# Shaping a Minibinder for a Phage DUF4183 Protein

Our target was a DUF4183 domain-containing protein from an uncultured Caudovirales phage, possibly just one domain of it: MAVFLSPFGGAGWQFFNNDGTVLWGGKIYTYAAGTNTPQATYTTSAGSIAHTNPIILNSAGRVSTGEIWLLSTSAYKFVLNTSADVLIATYDNVWGIGAAGGSEAITPIIYNATGTGSQTTFGLGSTPTNENLTNIYINGVYQQKNTYLLSGANLVFSTAPPVTSLIEVSFT

We started from this 64-residue minibinder: DRYSNYSYSREELEFIASSMKALALPATDEELEALLEQYALAMGDDDPKPSEESIEELRRLVLA

Modelled complex:
Amino acid sequence: MAVFLSPFGGAGWQFFNNDGTVLWGGKIYTYAAGTNTPQATYTTSAGSIAHTNPIILNSAGRVSTGEIWLLSTSAYKFVLNTSADVLIATYDNVWGIGAAGGSEAITPIIYNATGTGSQTTFGLGSTPTNENLTNIYINGVYQQKNTYLLSGANLVFSTAPPVTSLIEVSFT
Amino acid sequence: DRYSNYSYSREELEFIASSMKALALPATDEELEALLEQYALAMGDDDPKPSEESIEELRRLVLA
Repeated sequence: MAVFLSPFGGAGWQFFNNDGTVLWGGKIYTYAAGTNTPQATYTTSAGSIAHTNPIILNSAGRVSTGEIWLLSTSAYKFVLNTSADVLIATYDNVWGIGAAGGSEAITPIIYNATGTGSQTTFGLGSTPTNENLTNIYINGVYQQKNTYLLSGANLVFSTAPPVTSLIEVSFT
Repeated sequence: DRYSNYSYSREELEFIASSMKALALPATDEELEALLEQYALAMGDDDPKPSEESIEELRRLVLA
């Protein structure tokens, strides 16, 4: 089956507890977007071998097989918990990289900016066609979709990105 | 260095079985072995080779 690389945790990511320690034994639960219905993720681009659900992070706070691959036609909800099942964060409406809200692949546009500590609005240079296919990283950390809005060609954060932070936006 | 096969506890096999049931994965030898390997890798085993006994116990739990 066709799979796309996850923009959340997809390639060699290291995960941390809220206190900044390595998230040894952390749990990534994977659901169909907007639900608590388990939805498989896959260990390689072949889309043949599923991860456990939850995915268990190793002693380095990493996915031991290295990658998370998502069904090409489906959106996901990820719930990141500590090893003791204490909630860290939820990331809903996540699509695999290359998704078009269906079976066709597309190449995203990449926007880069630097946080100022006070600026919340960033002009992307074009209007995203589908906000659920927008993925935002601040210093490499994937941002929950409910922490920002897309208004025309403007990206508006709920909280200003820190001064000197590196903002990367992948959108369509 | 070189590593022995990971020893799965009953609780760990029940976790894997529950995951397979929740995802509706088939209880084929290939699937059972892959999930056992994946779990052992997460637990630090560099080269997991699940025993036939572990595969059969997991199958039993999935099909129960």

The site consisted mostly of target loops, around Pro38 to Ala40 and Ser48 to Pro54, with Ile56 on an adjoining strand. The binder's first helix met it through Phe15, Ser19, Ala22 and Leu23, the following loop through Leu25, and the second helix through Ala34, Leu35, Gln38 and Ala42.

Every complex here was modeled, so the binding outcomes are predictions rather than measurements. Each mutant was made from, and compared with, the best design up to that point, which we will call the parent.

## 1. Glu31Gln/Ala34Gly/Lys49Glu

This mutant ranked far better than the starting design and became the parent. In the binder's second helix, Glu31 had only grazed target Ser48 and Ala50, whereas Gln31 hydrogen-bonded to the backbone of both. An amide can donate hydrogen bonds as a carboxylate cannot, which may explain the gain.

Meanwhile, Gly34 gave up most of alanine's contact with target Ile49, and binder Leu35 picked up target His51. The binder's loop position 49 had no lasting contact before or after. With three mutations together, we could not credit any one.

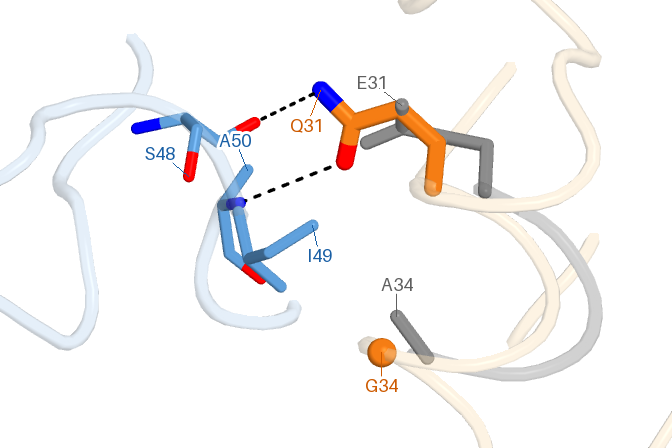
Glu31Gln and Ala34Gly beside target Ser48, Ile49 and Ala50, with old side chains gray, new ones orange and target residues blue. These views use one predicted model apiece and draw its polar contacts as dashes; the text follows the consensus of the predictions, so the two can differ.

## 2. Leu23Arg

Arginine here ranked far worse, and the mutant could not be placed reliably on the target. Leu23, in the first helix, had nestled against target Pro38, Gln39, Ala40 and Asn53. A long, charged side chain was probably a poor substitute for a compact hydrophobic one in that spot.

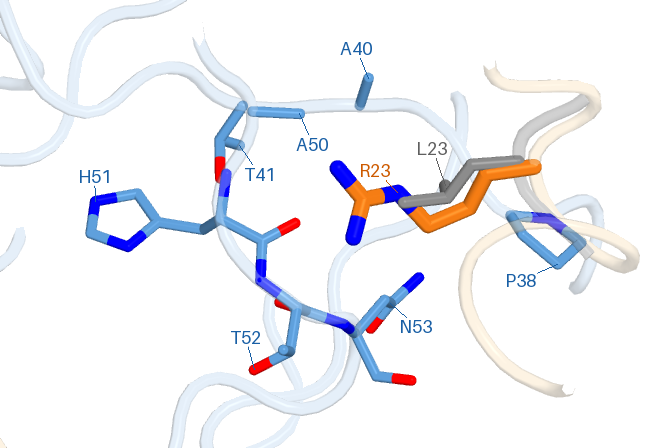
Leu23Arg laid onto the parent's pose, near target Pro38, Ala40 and Asn53.

## 3. Ser19Glu/Leu25Gly/Leu35Gln

The triple mutant ranked far worse, with no dependable binding arrangement. Ser19 had touched target Thr52 and hydrogen-bonded to the Asn53 backbone. Leu25 had rested on target Ala50, and Leu35 on His51 and Thr52. Replacing a small hydroxyl with a charge, deleting one leucine side chain and making another polar could each have hurt.

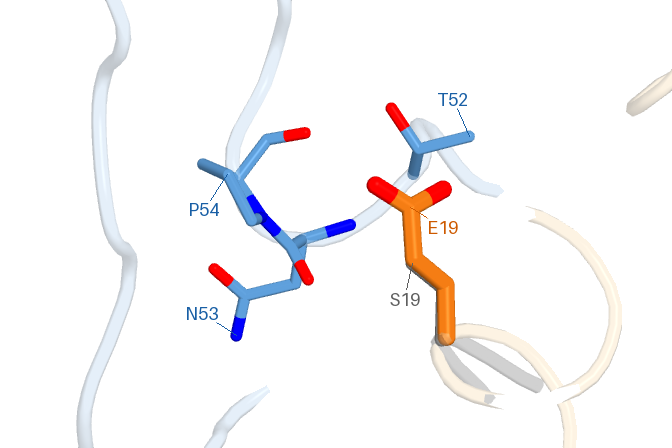
Ser19Glu laid onto the parent's pose, beside target Thr52, Asn53 and Pro54.

## 4. Glu30Asn

This single mutation ranked far worse and left the pose uncertain. In the parent, Glu30 of the second helix lay against target Ile49. Asparagine is a carbon shorter, uncharged and less comfortable in a helix, so it may have lost that contact or unsettled the helix.

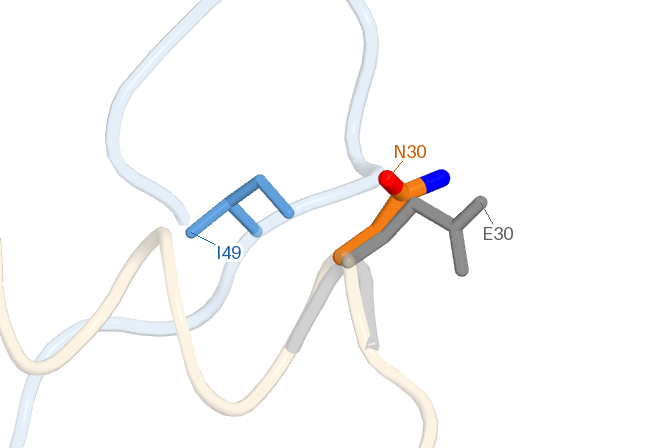
Glu30Asn laid onto the parent's pose, next to target Ile49.

## 5. Ser9Gly

Ser9Gly ranked better and was carried forward. Neither residue at this binder loop position held a contact with the target, and elsewhere Leu35 lost its contact with target His51. The contacts did not explain the gain, though glycine may have eased the turn into the first helix.

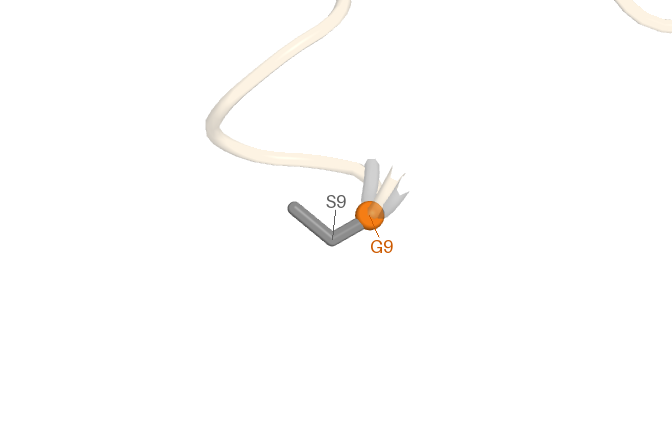
Ser9Gly, with no target residue close enough to be drawn.

## 6. Gly34Ile/Gln38Asn/Ala42Asn

These mutations ranked far worse, and no trustworthy pose emerged. Binder Gln38 had hydrogen-bonded to target His51 and to the backbone of Ala50 and Thr52, while its own backbone bonded to Ser64. Asparagine kept the amide but may have lacked the reach. Ile34 also added bulk near target Ile49, and Asn42 put a polar group where alanine had met Ile56.

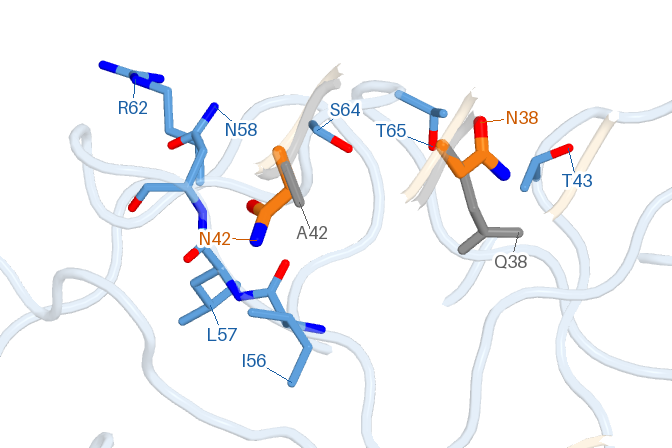
Gln38Asn and Ala42Asn laid onto the parent's pose, near target Thr43, Ile56, Ser64 and Thr65.

## 7. Leu23His/Gly34Trp/Gln38Asn

The ranking was far worse, and the binder's placement was unresolved. Histidine brought a polar ring to leucine's seat by target Pro38 and Ala40. Tryptophan filled a position where glycine had only brushed target Ile49, and Asn38 again shortened the hydrogen-bonding side chain. Any of these might have been responsible.

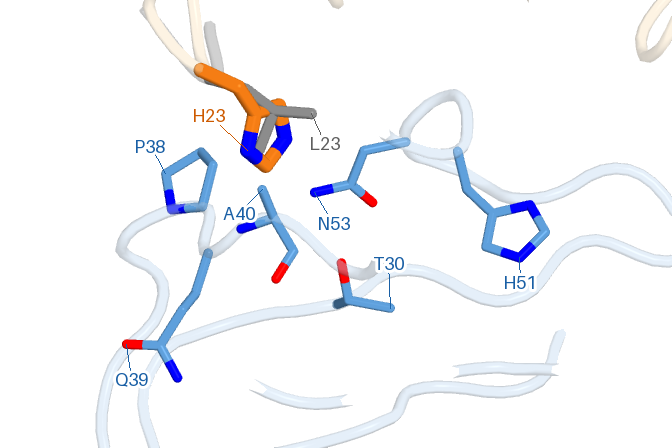
Leu23His among target Pro38, Gln39, Ala40 and Asn53.

## 8. Asn5Ser

This mutant ranked about the same, and the parent stayed. One small polar residue replaced another in the binder's opening loop, and neither engaged the target consistently.

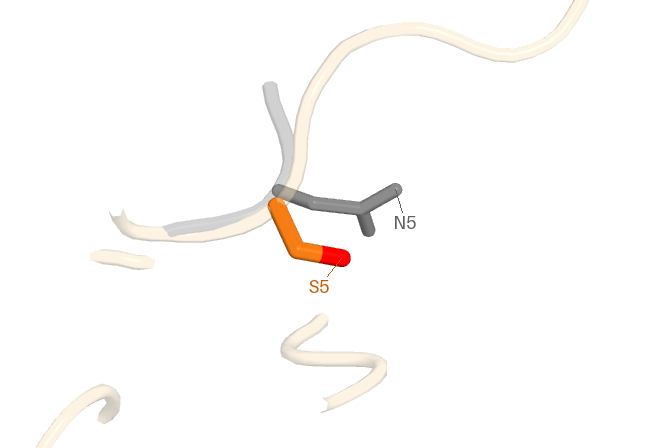
Asn5Ser, with no target residue near enough to show.

## 9. Leu25Phe

Phenylalanine ranked far worse, giving no reliable complex. Leu25, in the loop between the first two helices, had leaned on target Ala50. The replacement was still hydrophobic, so its larger, rigid ring was the likelier problem.

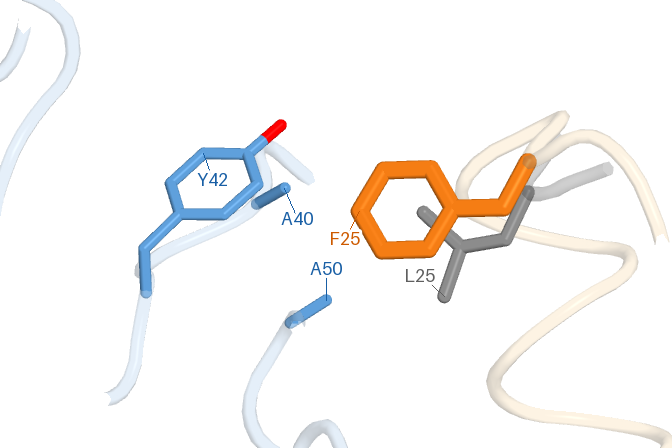
Leu25Phe near target Ala40, Tyr42 and Ala50.

## 10. Phe15Tyr

With one added hydroxyl, the design ranked far worse. Tyr15 kept phenylalanine's contacts with target Thr52, Pro54 and Ile56 and added a hydrogen bond to the Pro54 backbone. Binder Tyr39 also gained a contact with target Ile56.

The contacts therefore did not account for the drop. Perhaps burying the hydroxyl cost more than its bond repaid.

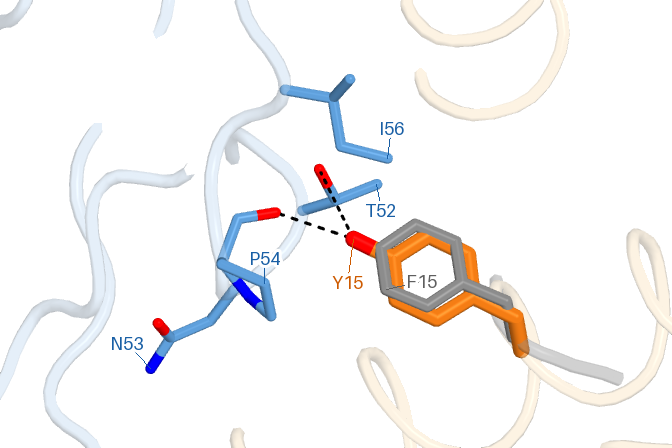
Phe15Tyr against target Thr52, Pro54 and Ile56.

## 11. Gln38Leu

This mutant ranked far worse. Leu38 rested against target Thr43 and Thr65, but glutamine's hydrogen bonds to Ala50, His51 and Thr52 were gone, as was the backbone bond to Ser64. Binder Gln31 also lost its bond to target Ser48, although Leu35 regained His51. Hydrophobic contact apparently could not replace this polar network.

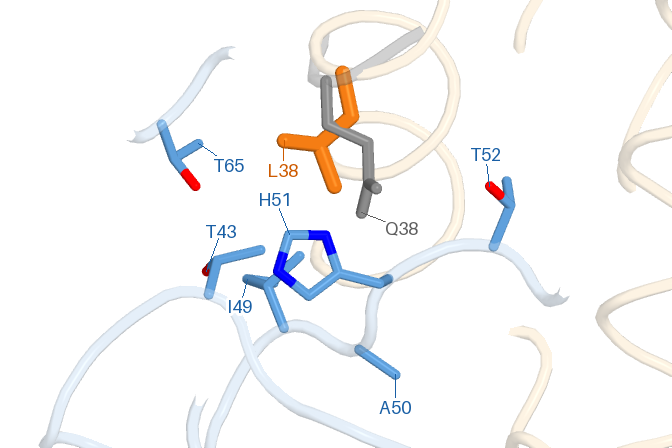
Gln38Leu among target Thr43, Ala50, His51, Thr52 and Thr65.

## 12. Glu30Thr/Gly34Trp/Leu35Tyr

Together these ranked far worse, with no credible docking. Threonine shortened the side chain that had met target Ile49, while large rings replaced Gly34 near Ile49 and Leu35 against Thr52. Crowding along the second helix was plausible, but the effects could not be separated.

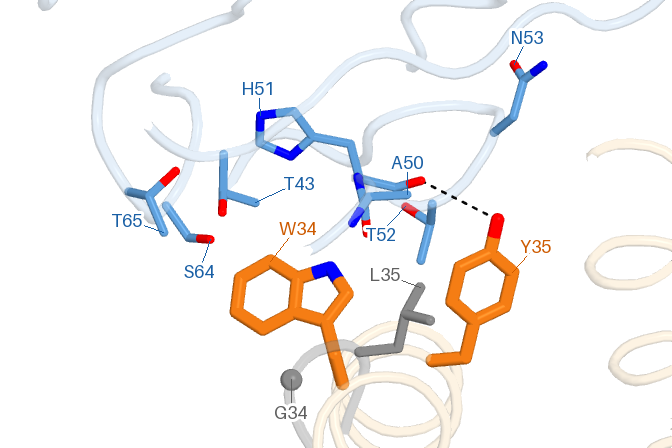
Gly34Trp and Leu35Tyr near target Ala50, His51 and Thr52.

## 13. Phe15Tyr/Ala22Met/Ala42Arg

Here the ranking was far worse and the pose doubtful. Tyr15, at the site of phenylalanine's contacts with target Thr52, Pro54 and Ile56, had already been costly alone. The two alanines had sat against target Pro38 and Ile56, where long side chains may not have fitted, but neither was changed by itself.

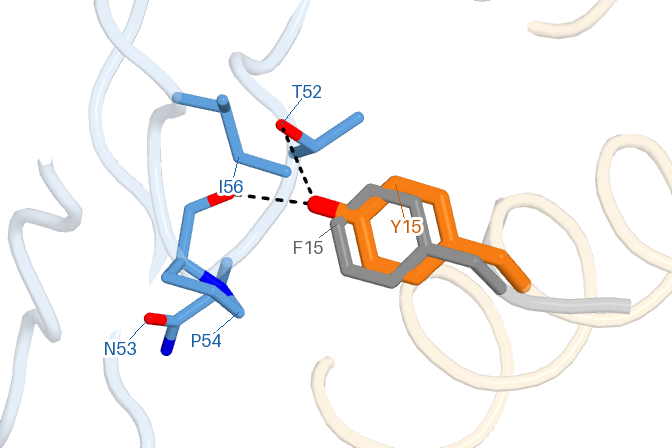
Phe15Tyr beside target Thr52, Asn53, Pro54 and Ile56.

## 14. Ser19Leu

Leucine ranked far worse, and the model did not settle on a pose. Ser19 had fitted against target Thr52 while bonding to the Asn53 backbone. Leucine has no hydroxyl and, like the earlier glutamate, is larger, suggesting that this position needed a small hydrogen-bonding residue.

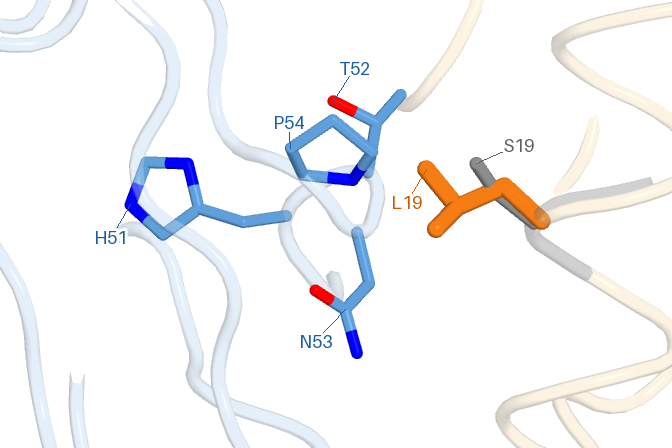
Ser19Leu laid onto the parent's pose, by target His51, Thr52, Asn53 and Pro54.

## 15. Asn5Ser/Ser18Arg/Glu53Ala

This combination ranked better and became the parent. The mutations lay in the binder's opening loop, first helix and third helix, and none of these positions had a persistent target contact before or after. Asn5Ser alone had made little difference, which pointed to the other two or to the combination. The contacts offered no explanation; helix stability or the more positive charge might have mattered.

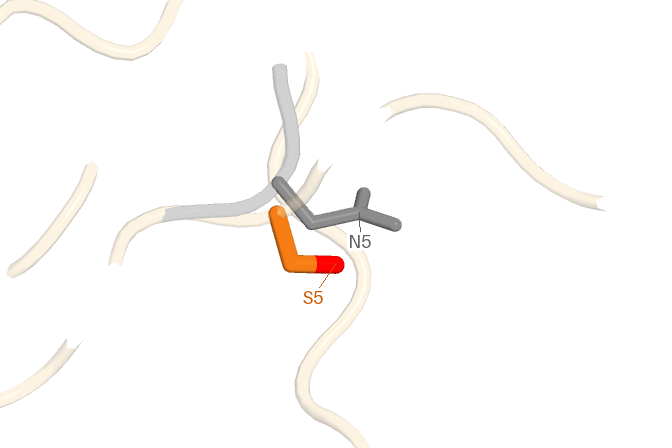
Asn5Ser, with no target residue within drawing range.

## 16. Glu30Tyr/Leu35Phe/Ala42Leu

The mutant ranked far worse and could not be positioned with confidence. The three parent residues had touched target Ile49, Thr52 and Ile56, respectively. Each replacement was bulkier, and together they may have held the second helix away from the target.

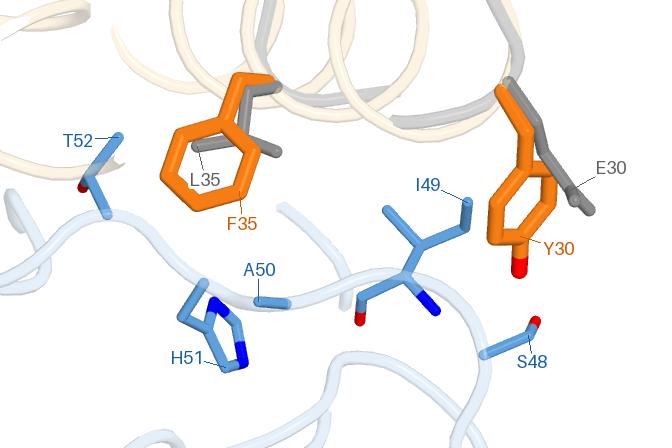
Leu35Phe and Glu30Tyr laid onto the parent's pose, along target Ser48 to Thr52.

## What this target wants from a binder

The best design was mutant 15: DRYSSYSYGREELEFIARSMKALALPATDEQLEGLLEQYALAMGDDDPEPSEASIEELRRLVLA

It carried Asn5Ser/Ser9Gly/Ser18Arg/Glu31Gln/Ala34Gly/Lys49Glu/Glu53Ala, ranked far better than the start and had a confidently predicted interface.

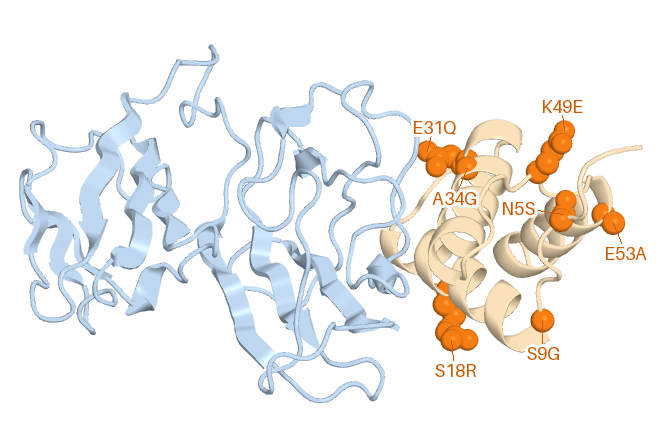
The whole final complex, with the target pale blue, the binder pale orange and side chains that differ from the start as orange spheres.

The predictions favored a binder that hydrogen-bonded to the backbone of the target's Ser48 to Asn53 loop. Binder Gln38 reached Ala50 and Thr52, along with His51, and the small Ser19 reached Asn53. Gln31 bonded to Ser48 and Ala50, though its benefit was never isolated.

Around those bonds, the models preferred closely fitted side chains: binder Phe15 against target Thr52, Pro54 and Ile56, Leu23 against Pro38 to Ala40 and Asn53, Leu25 against Ala50, and Glu30 against Ile49. Leu35 and the small Ala22, Gly34 and Ala42 completed the face, with evidence only from combined mutants.

The predictions argued against a hydroxyl on Phe15, bulk at 19, a charge at 23, a ring at 25, asparagine at 30 and a hydrophobic replacement for Gln38. Mutations away from the interface sometimes helped, but at the interface the predictions favored preserving the backbone hydrogen bonds and avoiding larger side chains around them.